# A Helical Minibinder Against TsaB, Mutation by Mutation

The target is TsaB, a subunit of the tRNA threonylcarbamoyltransferase complex.

Target sequence: MPNYLSIDTSAHASVALVDYTTGSVIAQKTSPKGNDQTETLASYVRDLLEENNEQGKNLAGIFVGVGPGPFTGLRVGLVAARTFGFVWNVPVYGVMSLHALAERVLRSGESPEEFVVASDARRKELYWARYDSDGKLLDGPHVSSATELPALPVYGVGAGLYVEELESVGAKPWVRSFDWVVDAAHLVDRGMDDLLAGKDLSDTAPQYLRESDAQVPAFMKQAKA

The starting design is an 81-residue helical minibinder.

Starting sequence: MSLLERKLESDDPVERLIGRQIEPHVERARRLGLATNPAHDDLIAELLAAIVAKRIEKGDARPEEMEARLDRFVDVLDEKR

Modelled complex:
Amino acid sequence: MPNYLSIDTSAHASVALVDYTTGSVIAQKTSPKGNDQTETLASYVRDLLEENNEQGKNLAGIFVGVGPGPFTGLRVGLVAARTFGFVWNVPVYGVMSLHALAERVLRSGESPEEFVVASDARRKELYWARYDSDGKLLDGPHVSSATELPALPVYGVGAGLYVEELESVGAKPWVRSFDWVVDAAHLVDRGMDDLLAGKDLSDTAPQYLRESDAQVPAFMKQAKA
Amino acid sequence: MSLLERKLESDDPVERLIGRQIEPHVERARRLGLATNPAHDDLIAELLAAIVAKRIEKGDARPEEMEARLDRFVDVLDEKR
């Protein structure tokens, strides 16, 4: 039976194996810490495939989160997905990483008319995007300080980072979502809906929202003398 | 020229370091038949280079740990069955 593999390395390393026919999550792994993509991604992919008697060449395709996120971590997942897709001869589909948080809102029993999801962009900033009650993207992705978010309910790990600043502008962070990170399984839900609607997801270009998110390490700049 | 060769011959010493770190693994992928044309070879080299660059950013580029990580990615591509 063909399955989808899903990968997101925008912050954590998150990997999921999802049934092609039903969309049910067969297995998933998300690293306990951010910034550990190179430690965990290969082992997670291997373990998910082996433990479920699956081979990469038999996959229906690979979904990969395209960000937003910092360059070096995001690049690991993007290039891995492209390489796996090439070597296994399976299609690769790009999905904006924040969609996974929006999907979680839809499944949460919350029913906001409009909402924002947010993740940590470091440096006192958030990555965020705004959605309607059906999970349709209305605006974003953006990177900004918390005080630039609209006066709406806010979900995700980013909602918990700057609570006082968010409340000062009328935003309403939801405490039960403060531990929500981007989850590769929820990318598949959105990606499959888009594919069934006939959308072209073949563009896997990364979404860098800050110049520093795209920068190489400073020691590489010094070597250019 | 392949991406690996461009890194090994780069005027940038960090690019040369990355090239040296990934070279045995790119060569292993070639021997395993994973890279059947130049574009495929470059994509594998790009993956391994991205791993090395991330480890350098974290300040954790010890050769033995790097070798193990690069080996694991090649192993996943090869699907040892």
């Amino acid at each position: 039976m063909p399955n989808y593999l899903s990968i997101d390395t925008s912050a954590h390393a998150s990997v999921a194996l999802v049934d092609y026919t039903t969309g049910s999550v067969i297995a998933q792994k998300t690293s306990p810490k951010g910034n550990d993509q190179t430690e965990t991604l290969a082992s997670y992919v291997r373990d998910l495939l082996e433990e479920n008697n699956e081979q990469g060449k038999n996959l229906a395709g690979i979904f990969v989160g395209v960000g937003p996120g910092p360059f070096t971590g995001l690049r690991v997942g993007l290039v891995a997905a492209r390489t796996f897709g090439f070597v296994w001869n399976v299609p690769v589909y790009g999905v904006m990483s924040l969609h996974a948080l929006a999907e979680r809102v839809l499944r949460s029993g919350e029913s906001p008319e409009e909402f924002v999801v947010a993740s940590d962009a470091r440096r006192k900033e958030l990555y965020w995007a705004r959605y309607d009650s059906d999970g349709k993207l209305l605006d974003g992705p953006h990177v900004s300080s918390a005080t630039e978010l609209p006066a709406l309910p806010v979900y995700g790990v980013g909602a918990g980072l700057y609570v006082e600043e968010l409340e000062s502008v009328g935003a309403k962070p939801w405490v039960r979502s403060f531990d929500w990170v981007v989850d590769a399984a929820h990318l598949v839900d959105r990606g499959m809906d888009d594919l069934l609607a006939g959308k072209d997801l073949s563009d896997t270009a990364p979404q860098y929202l800050r110049e520093s998110d795209a920068q190489v390490p400073a020691f590489m700049k010094q070597a250019k003398a | 020229m392949s991406l690996l060769e461009r890194k090994l011959e780069s005027d940038d010493p960090v690019e040369r370091l990355i090239g040296r770190q990934i070279e045995p693994h790119v060569e292993r992928a070639r021997r395993l038949g994973l890279a059947t044309n130049p574009a495929h070879d470059d994509l594998i080299a790009e993956l391994l280079a991205a791993i090395v660059a991330k480890r350098i950013e974290k300040g954790d580029a010890r050769p033995e740990e790097m070798e193990a990580r690069l080996d694991r990615f090649v192993d996943v591509l090869d699907e040892k069955r």

Three of the binder's helices meet the target. Helix 3 lies along the middle, where its Leu43 and Leu47 pack against target Val79, Ala80, Thr83 and Phe86. Around them, binder Glu46 pairs with target Arg75, while binder Lys54, Arg55 and Lys58 reach target Asn35, Thr38 and Glu39. Helix 4 sets Phe73, Val76 and Leu77 against a greasy patch that includes target Ala42, Phe84 and Trp88. Helix 2 touches target Phe219, Met220 and Ala223 with its Pro13 and Val14.

All structures and binding outcomes here are computed predictions, not laboratory measurements.

Each candidate is compared with the incumbent, the best design so far.

## L47F/E57H

Both mutations fall on helix 3. Leu47 packs on target Val79, Ala80 and Thr83; Glu57 hydrogen-bonds to target Thr72. For the L47F/E57H variant, the interface with the target is predicted to bind far worse, so the starting design remains the incumbent. The model finds no reliable placement for either new side chain. Phe is bulkier than Leu and may not fit this packed site, though E57H could share the blame.

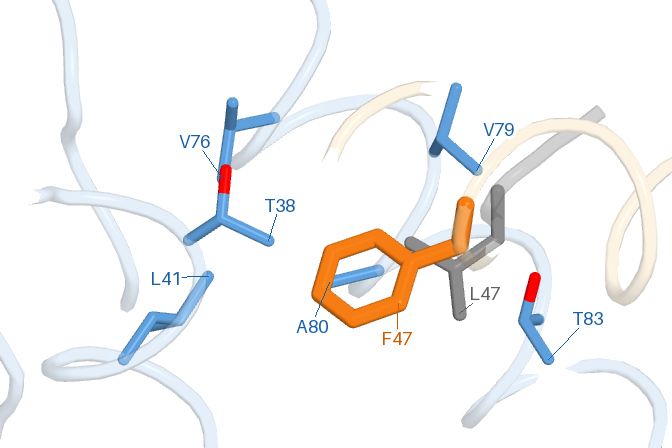
Close-up of L47F with target Val79, Ala80 and Thr83; the old side chain is gray, the new one orange and the target blue. Only one of the repeated predictions is pictured each time, with dashes for its possible hydrogen bonds; the description keeps to bonds found in a majority of the models.

## E15Q

Glu15, on helix 2, makes only slight contact with target Met220. It is the E15Q variant whose binding to the target is assessed here, and that binding is predicted to be weaker than that of the incumbent, which stays. Gln15 has no well-defined position in the model. The mutation removes a negative charge, but the contacts do not explain the loss.

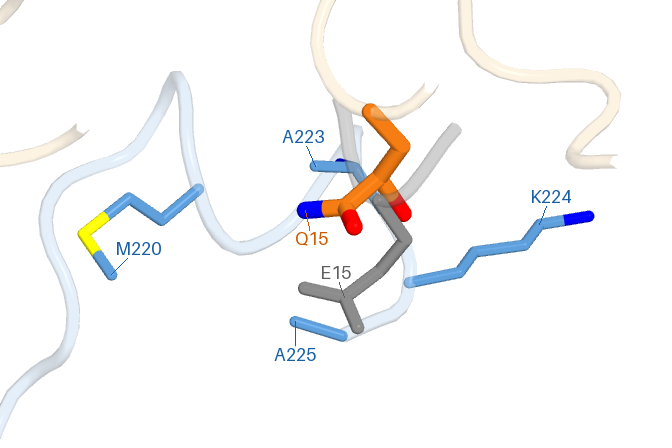
Close-up of E15Q with target Met220, Ala223 and Lys224.

## E15L/R55H/E79K

Glu15 again has its slight touch on target Met220. Arg55 hydrogen-bonds to target Thr38 and forms a salt bridge with target Glu39. On helix 4, Glu79 hydrogen-bonds to target Trp88 and to the backbone of target Gly56. With E15L/R55H/E79K applied, binding to the target is presumably much reduced, and the incumbent stands. None of the three replacements is placed with confidence. Losing Arg55's charge pairing and reversing the charge at 79 could both hurt; the candidate cannot separate them.

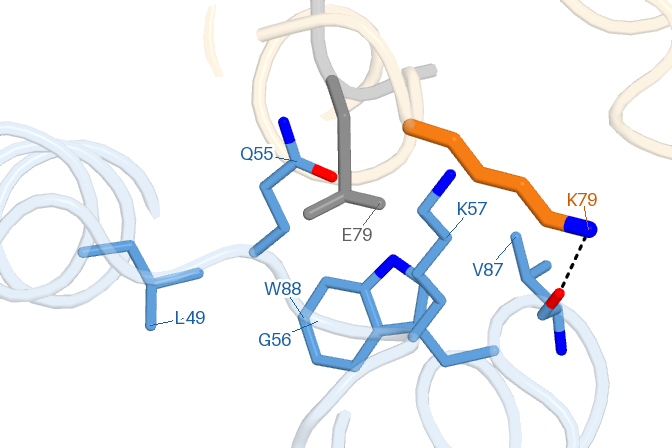
Close-up of E79K with target Gln55, Gly56 and Trp88.

## A53E

Ala53, on helix 3, has no lasting contact with the target. A53E may render the binder, relative to the incumbent, more potent at binding the target, and it is carried forward. Glu53 forms a salt bridge with target Arg75 and packs on target Met220, while binder Glu79 loses its hydrogen bond to target Trp88. The new pairing of opposite charges is the likely reason for the gain.

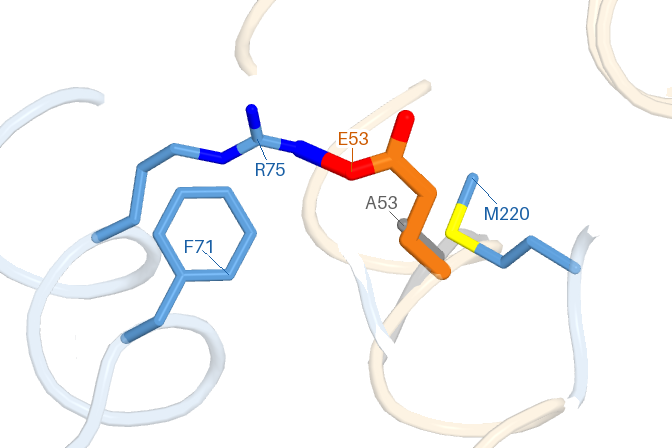
Close-up of A53E with target Phe71, Arg75 and Met220.

## K54E

Lys54 hydrogen-bonds to target Asn35 and Thr72, and packs on target Thr38, Thr72, Gly73 and Val76. Versus the incumbent, the K54E variant is probably an equally good binder, so it is not carried forward. Glu54 hydrogen-bonds to both the side chain and the backbone of target Thr38, but sits near the like-charged target Asp36. Nearby, binder Arg55 pairs with target Asp36 and binder Arg72 with target Glu39, while binder Lys58 loses its pairing with Glu39. These gains and losses may roughly cancel.

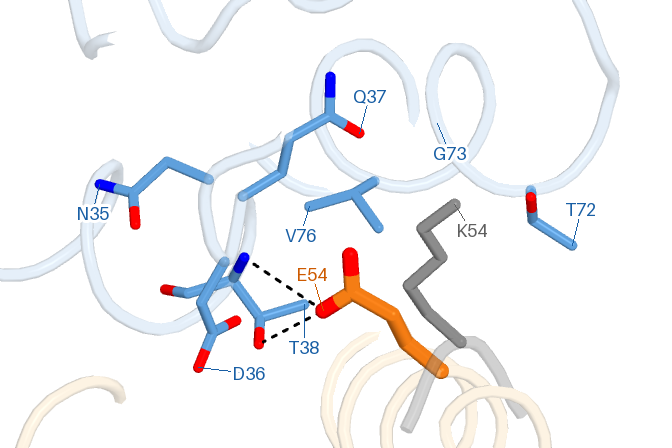
Close-up of K54E with target Asp36, Thr38 and Thr72.

## I44R/F73V

Ile44, on helix 3, lies at the margin of contact with target Thr83 and Val87. Phe73, on helix 4, packs on target Leu41 and Ala42. For the I44R/F73V variant, the interface with the target is predicted to bind far worse, and the incumbent is kept. Neither new residue gets a dependable position. Val is smaller than Phe and would probably fill less of the space beside Leu41 and Ala42, but the charge added at 44 may matter as much.

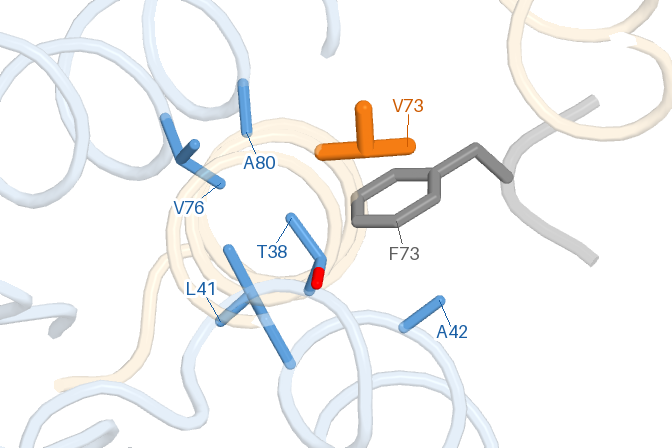
Close-up of F73V, laid onto the earlier design's pose, with target Leu41 and Ala42.

## L47I/F73V

Leu47 still packs on target Val79, Ala80 and Thr83, and Phe73 on target Leu41 and Ala42. It is the L47I/F73V variant whose binding to the target is assessed here, and that binding is predicted to be far weaker than that of the incumbent, which is retained. The model again leaves both side chains unresolved. Ile is as greasy as Leu but shaped differently, so a close fit at 47 may matter; the smaller Val73 is an equally plausible cause.

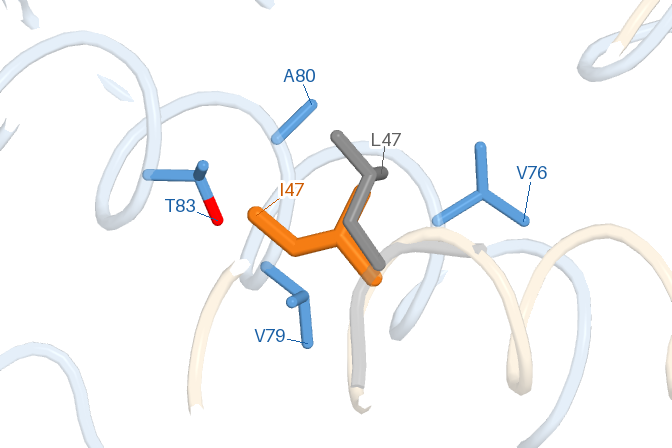
Close-up of L47I, laid onto the earlier design's pose, with target Val79, Ala80 and Thr83.

## E46V/L47Y/V76P

Glu46 packs on target Val79, next to Leu47 and its contacts with target Val79, Ala80 and Thr83. On helix 4, Val76 packs on target Ala42, Val45, Phe84 and Trp88. With E46V/L47Y/V76P applied, binding to the target is presumably much reduced, and the incumbent does not change. No trustworthy arrangement emerges for the new residues. Pro tends to disrupt helices, which may make V76P costly, but the bulky Tyr47 could also contribute.

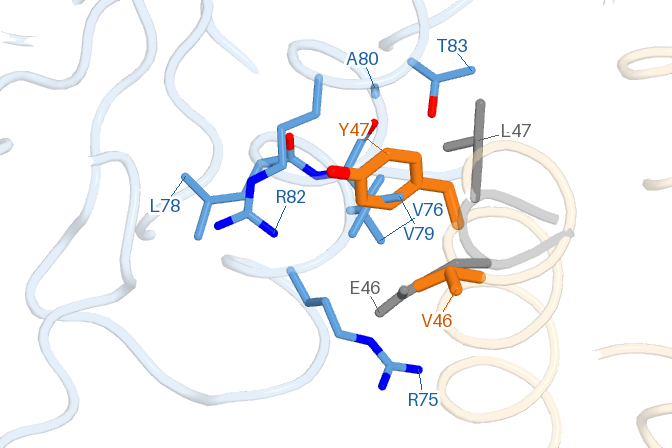
Close-up of L47Y and E46V, laid onto the earlier design's pose, with target Arg75, Val79 and Thr83.

## K54E/K80L

K54E returns with a partner. Lys54 has the same contacts as before, including hydrogen bonds to target Asn35 and Thr72; Lys80, on helix 4, has no steady contact. K54E/K80L may render the binder, relative to the incumbent, more potent at binding the target, and both mutations are carried forward. Leu80 packs on target Val45, Arg46, Phe84 and Trp88, and its backbone hydrogen-bonds to Trp88. Glu54 again hydrogen-bonds to target Thr38. Since K54E alone was predicted to be neutral, the gain probably depends on Leu80's greasy contacts.

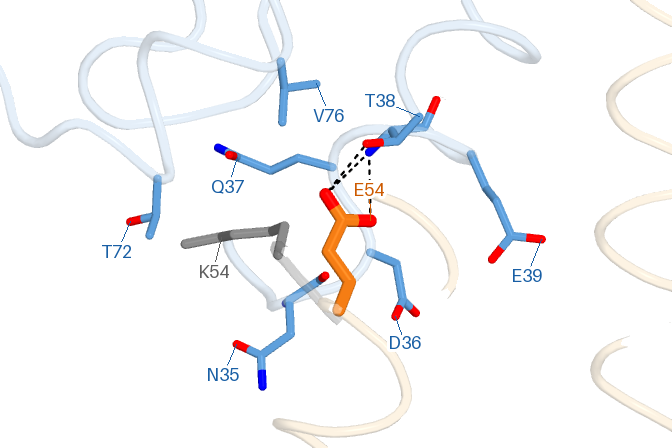
Close-up of K54E with target Asn35, Asp36 and Thr38.

## L47R

Leu47 packs on target Val79, Ala80 and Thr83, as it did at the start. Versus the incumbent, the L47R variant is probably a far weaker binder, and it is dropped. Arg47 has no clear placement. A long, charged side chain is likely a poor match for a site lined largely by greasy groups.

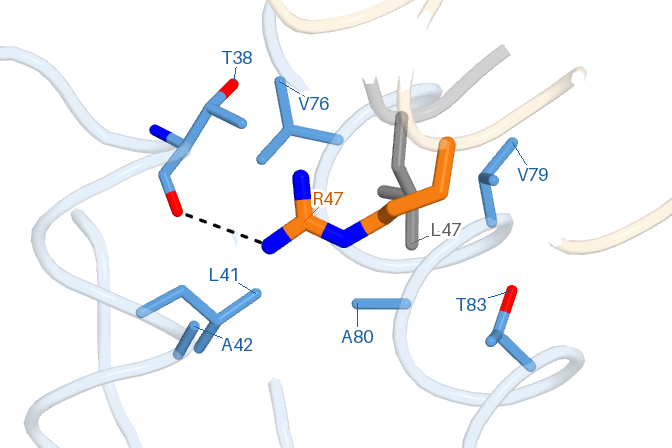
Close-up of L47R with target Val79, Ala80 and Thr83.

## E15Q/E79S/R81K

Glu15 grazes target Met220, Glu79 now sits near the like-charged target Glu50, and Arg81, in a loop, packs on target Val87. For the E15Q/E79S/R81K variant, the interface with the target is predicted to bind better, and all three mutations are carried forward. Gln15 hydrogen-bonds to the backbone of target Phe219 and packs on Met220. Ser79 only brushes target Arg46, and Lys81 keeps the contact with Val87. Removing the repulsion near Glu50 may help, as may Gln15's new contacts, but the shares cannot be divided.

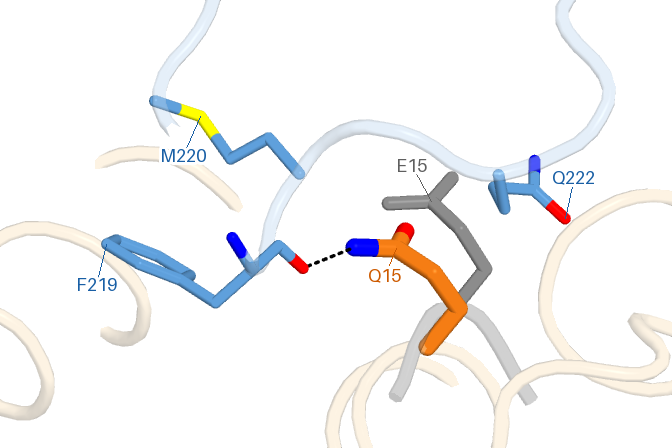
Close-up of E15Q with target Phe219, Met220 and Gln222.

## Q15D/I44N/I56L

Gln15 holds the backbone of target Phe219 and packs on Met220. Ile44 packs on target Phe86, and Ile56, also on helix 3, packs on target Phe219. It is the Q15D/I44N/I56L variant whose binding to the target is assessed here, and that binding is predicted to be far weaker than that of the incumbent, which stays. Asp15 loses both contacts, Asn44 barely reaches target Thr83, and Leu56 still packs on Phe219. Placing polar Asn where greasy Ile met Phe86 is a likely cost, alongside the loss at 15.

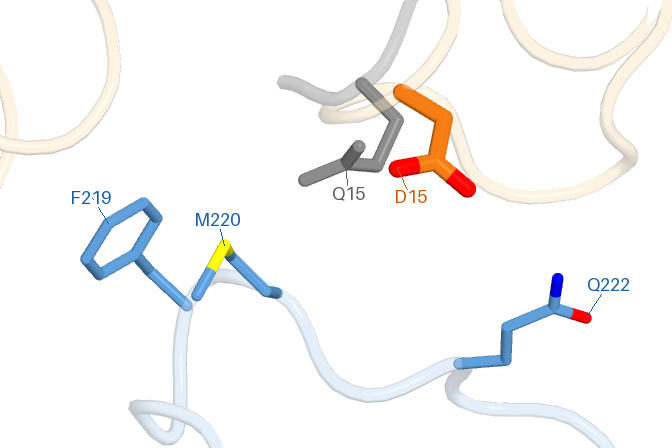
Close-up of Q15D with target Phe219, Met220 and Gln222.

## E27R

Glu27, on helix 2, has no steady contact with the target. With E27R applied, binding to the target is presumably reduced, and the incumbent is unchanged. Arg27 makes no steady contact either. Binder Glu54 stops packing on target Gln37, but that shift does not clearly account for the result.

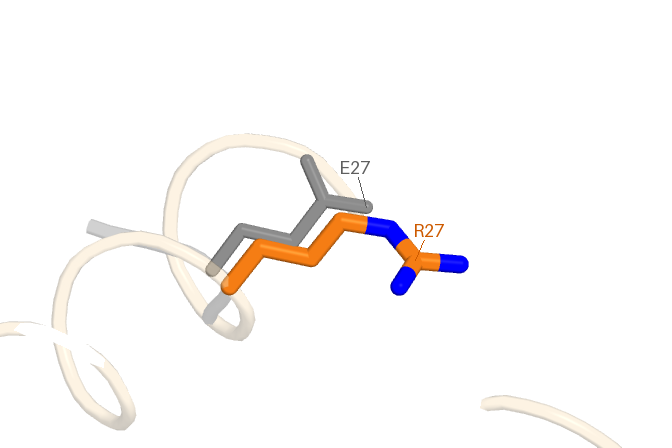
Close-up of E27R, with no target residue near enough to be drawn.

## Q15N/E53M

Gln15 hydrogen-bonds to the backbone of target Phe219, while Glu53 pairs with target Arg75 and packs on Phe219 and Met220. Q15N/E53M may render the binder, relative to the incumbent, far less potent at binding the target, so neither mutation is kept. Asn15 has no steady contact. Met53 still packs on Met220 but, being uncharged, cannot pair with Arg75, which is one likely cause among the two changes.

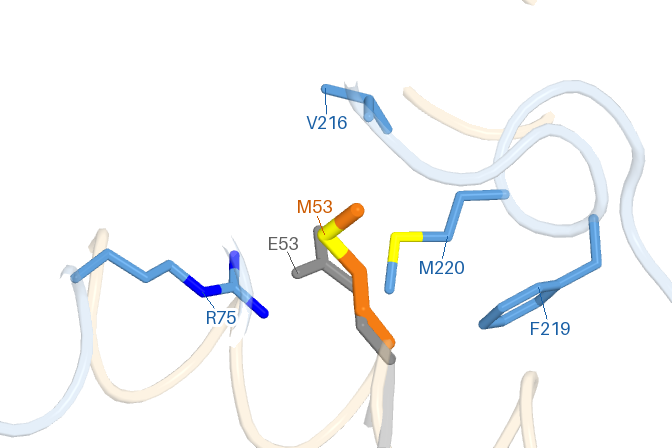
Close-up of E53M with target Arg75, Phe219 and Met220.

## E54M/L77F

Glu54 packs on target Asp36 and Gln37 and hydrogen-bonds to the side chain and backbone of target Thr38. Leu77, on helix 4, has a marginal contact with target Phe84. Versus the incumbent, the E54M/L77F variant is probably a far weaker binder, and it is set aside. Met54 packs on target Thr38 and Thr72 without the hydrogen bonds, while Phe77 gains packing on Thr83, Phe84 and Val87. The added packing evidently does not compensate; losing Glu54's polar contacts may be part of the reason.

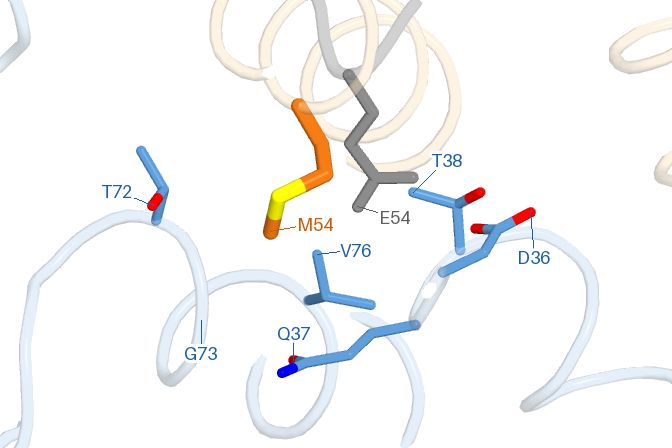
Close-up of E54M with target Asp36, Gln37 and Thr38.

## E53V/E54I

Here both neighboring glutamates change: Glu53, paired with target Arg75, and Glu54, hydrogen-bonded to target Thr38. For the E53V/E54I variant, the interface with the target is predicted to bind far worse, and the incumbent holds. The model cannot settle either side chain. Both replacements are greasy and cannot supply the lost polar contacts, a likely but shared cause.

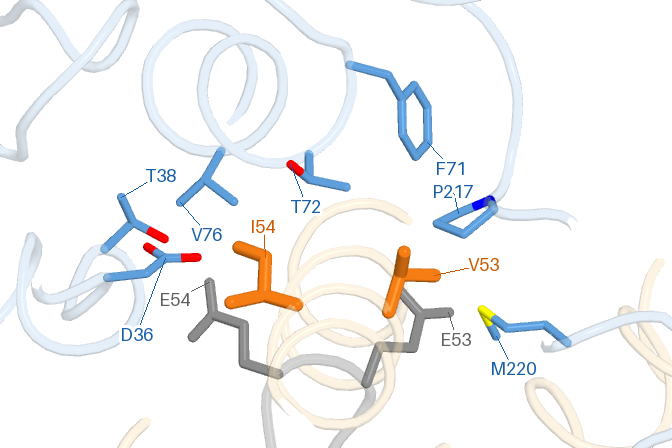
Close-up of E54I and E53V with target Asp36, Thr38 and Met220.

## Q15E/E53V/E54K

Two of these mutations restore starting residues, Glu15 and Lys54; the third replaces Glu53. The residues being replaced contact the backbone of target Phe219, target Thr38 and target Arg75, respectively. It is the Q15E/E53V/E54K variant whose binding to the target is assessed here, and that binding is predicted to be far weaker than that of the incumbent, which remains. All three new side chains lack a firm position. Val53 cannot pair with Arg75, a plausible contributor, though the combination hides its share.

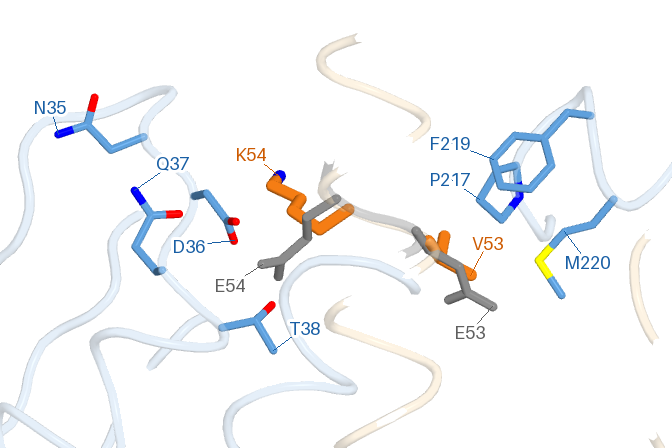
Close-up of E54K and E53V with target Asp36, Thr38 and Met220.

## T36K/A39E

Thr36, in a loop, and Ala39, on helix 3, have no steady contact with the target. With T36K/A39E applied, binding to the target is presumably enhanced, and both mutations are carried forward. Neither Lys36 nor Glu39 gains a steady contact, and Gln15 even loses its hydrogen bond to the backbone of target Phe219. The contacts leave this improvement unexplained.

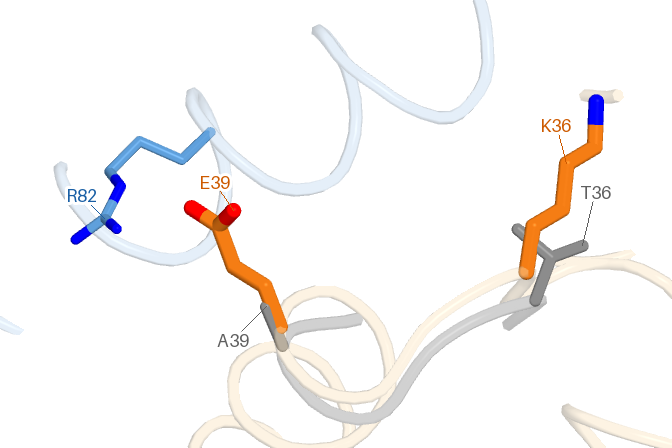
Close-up of A39E and T36K with target Arg82.

## The final design

The last incumbent is the overall best, predicted to bind far more strongly than the starting design. It carries E15Q, T36K, A39E, A53E, K54E, E79S, K80L and R81K.

Final sequence: MSLLERKLESDDPVQRLIGRQIEPHVERARRLGLAKNPEHDDLIAELLAAIVEERIEKGDARPEEMEARLDRFVDVLDSLK

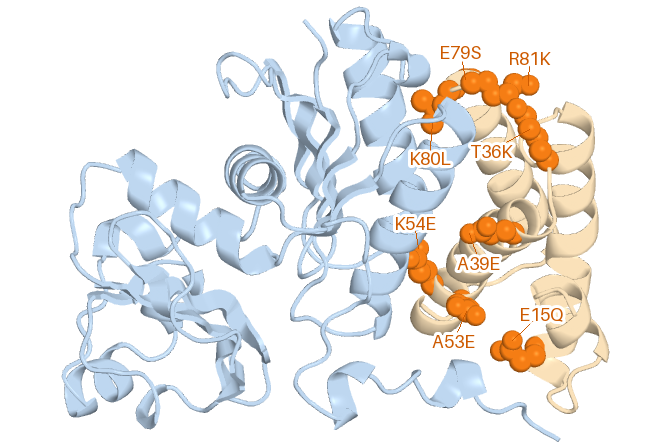
The whole final complex, with the target pale blue, the binder pale orange and the side chains that differ from the start shown as orange spheres.

## What this target wants from a binder

The predictions favor a greasy core on helix 3, with Leu47 at its center against target Val79, Ala80 and Thr83. Phe, Ile, Tyr and Arg all fared far worse there, although only Arg was tried alone. Leu43 and Ile44 extend this surface to target Phe86, and polar or charged residues at 44 appeared only in losing combinations.

On helix 4, keep Phe73 and Val76 against target Ala42, and favor Leu at 80, facing Phe84 and Trp88. Val at 73 and Pro at 76 lost only in company, so their individual costs remain uncertain.

Near target Arg75, a negative side chain is favored: Glu53 helped on its own, while Met and Val appeared in losing combinations. At 54, Glu suits target Thr38, but Lys was predicted to be equal in the one direct comparison. Greasy residues there look risky, though they were never tested alone.

Position 15 depends on context: Gln lost alone in the starting design, yet belonged to a later winning trio. Finally, residues away from the interface deserve care. E27R was unfavorable and T36K/A39E favorable, without contacts that explain either.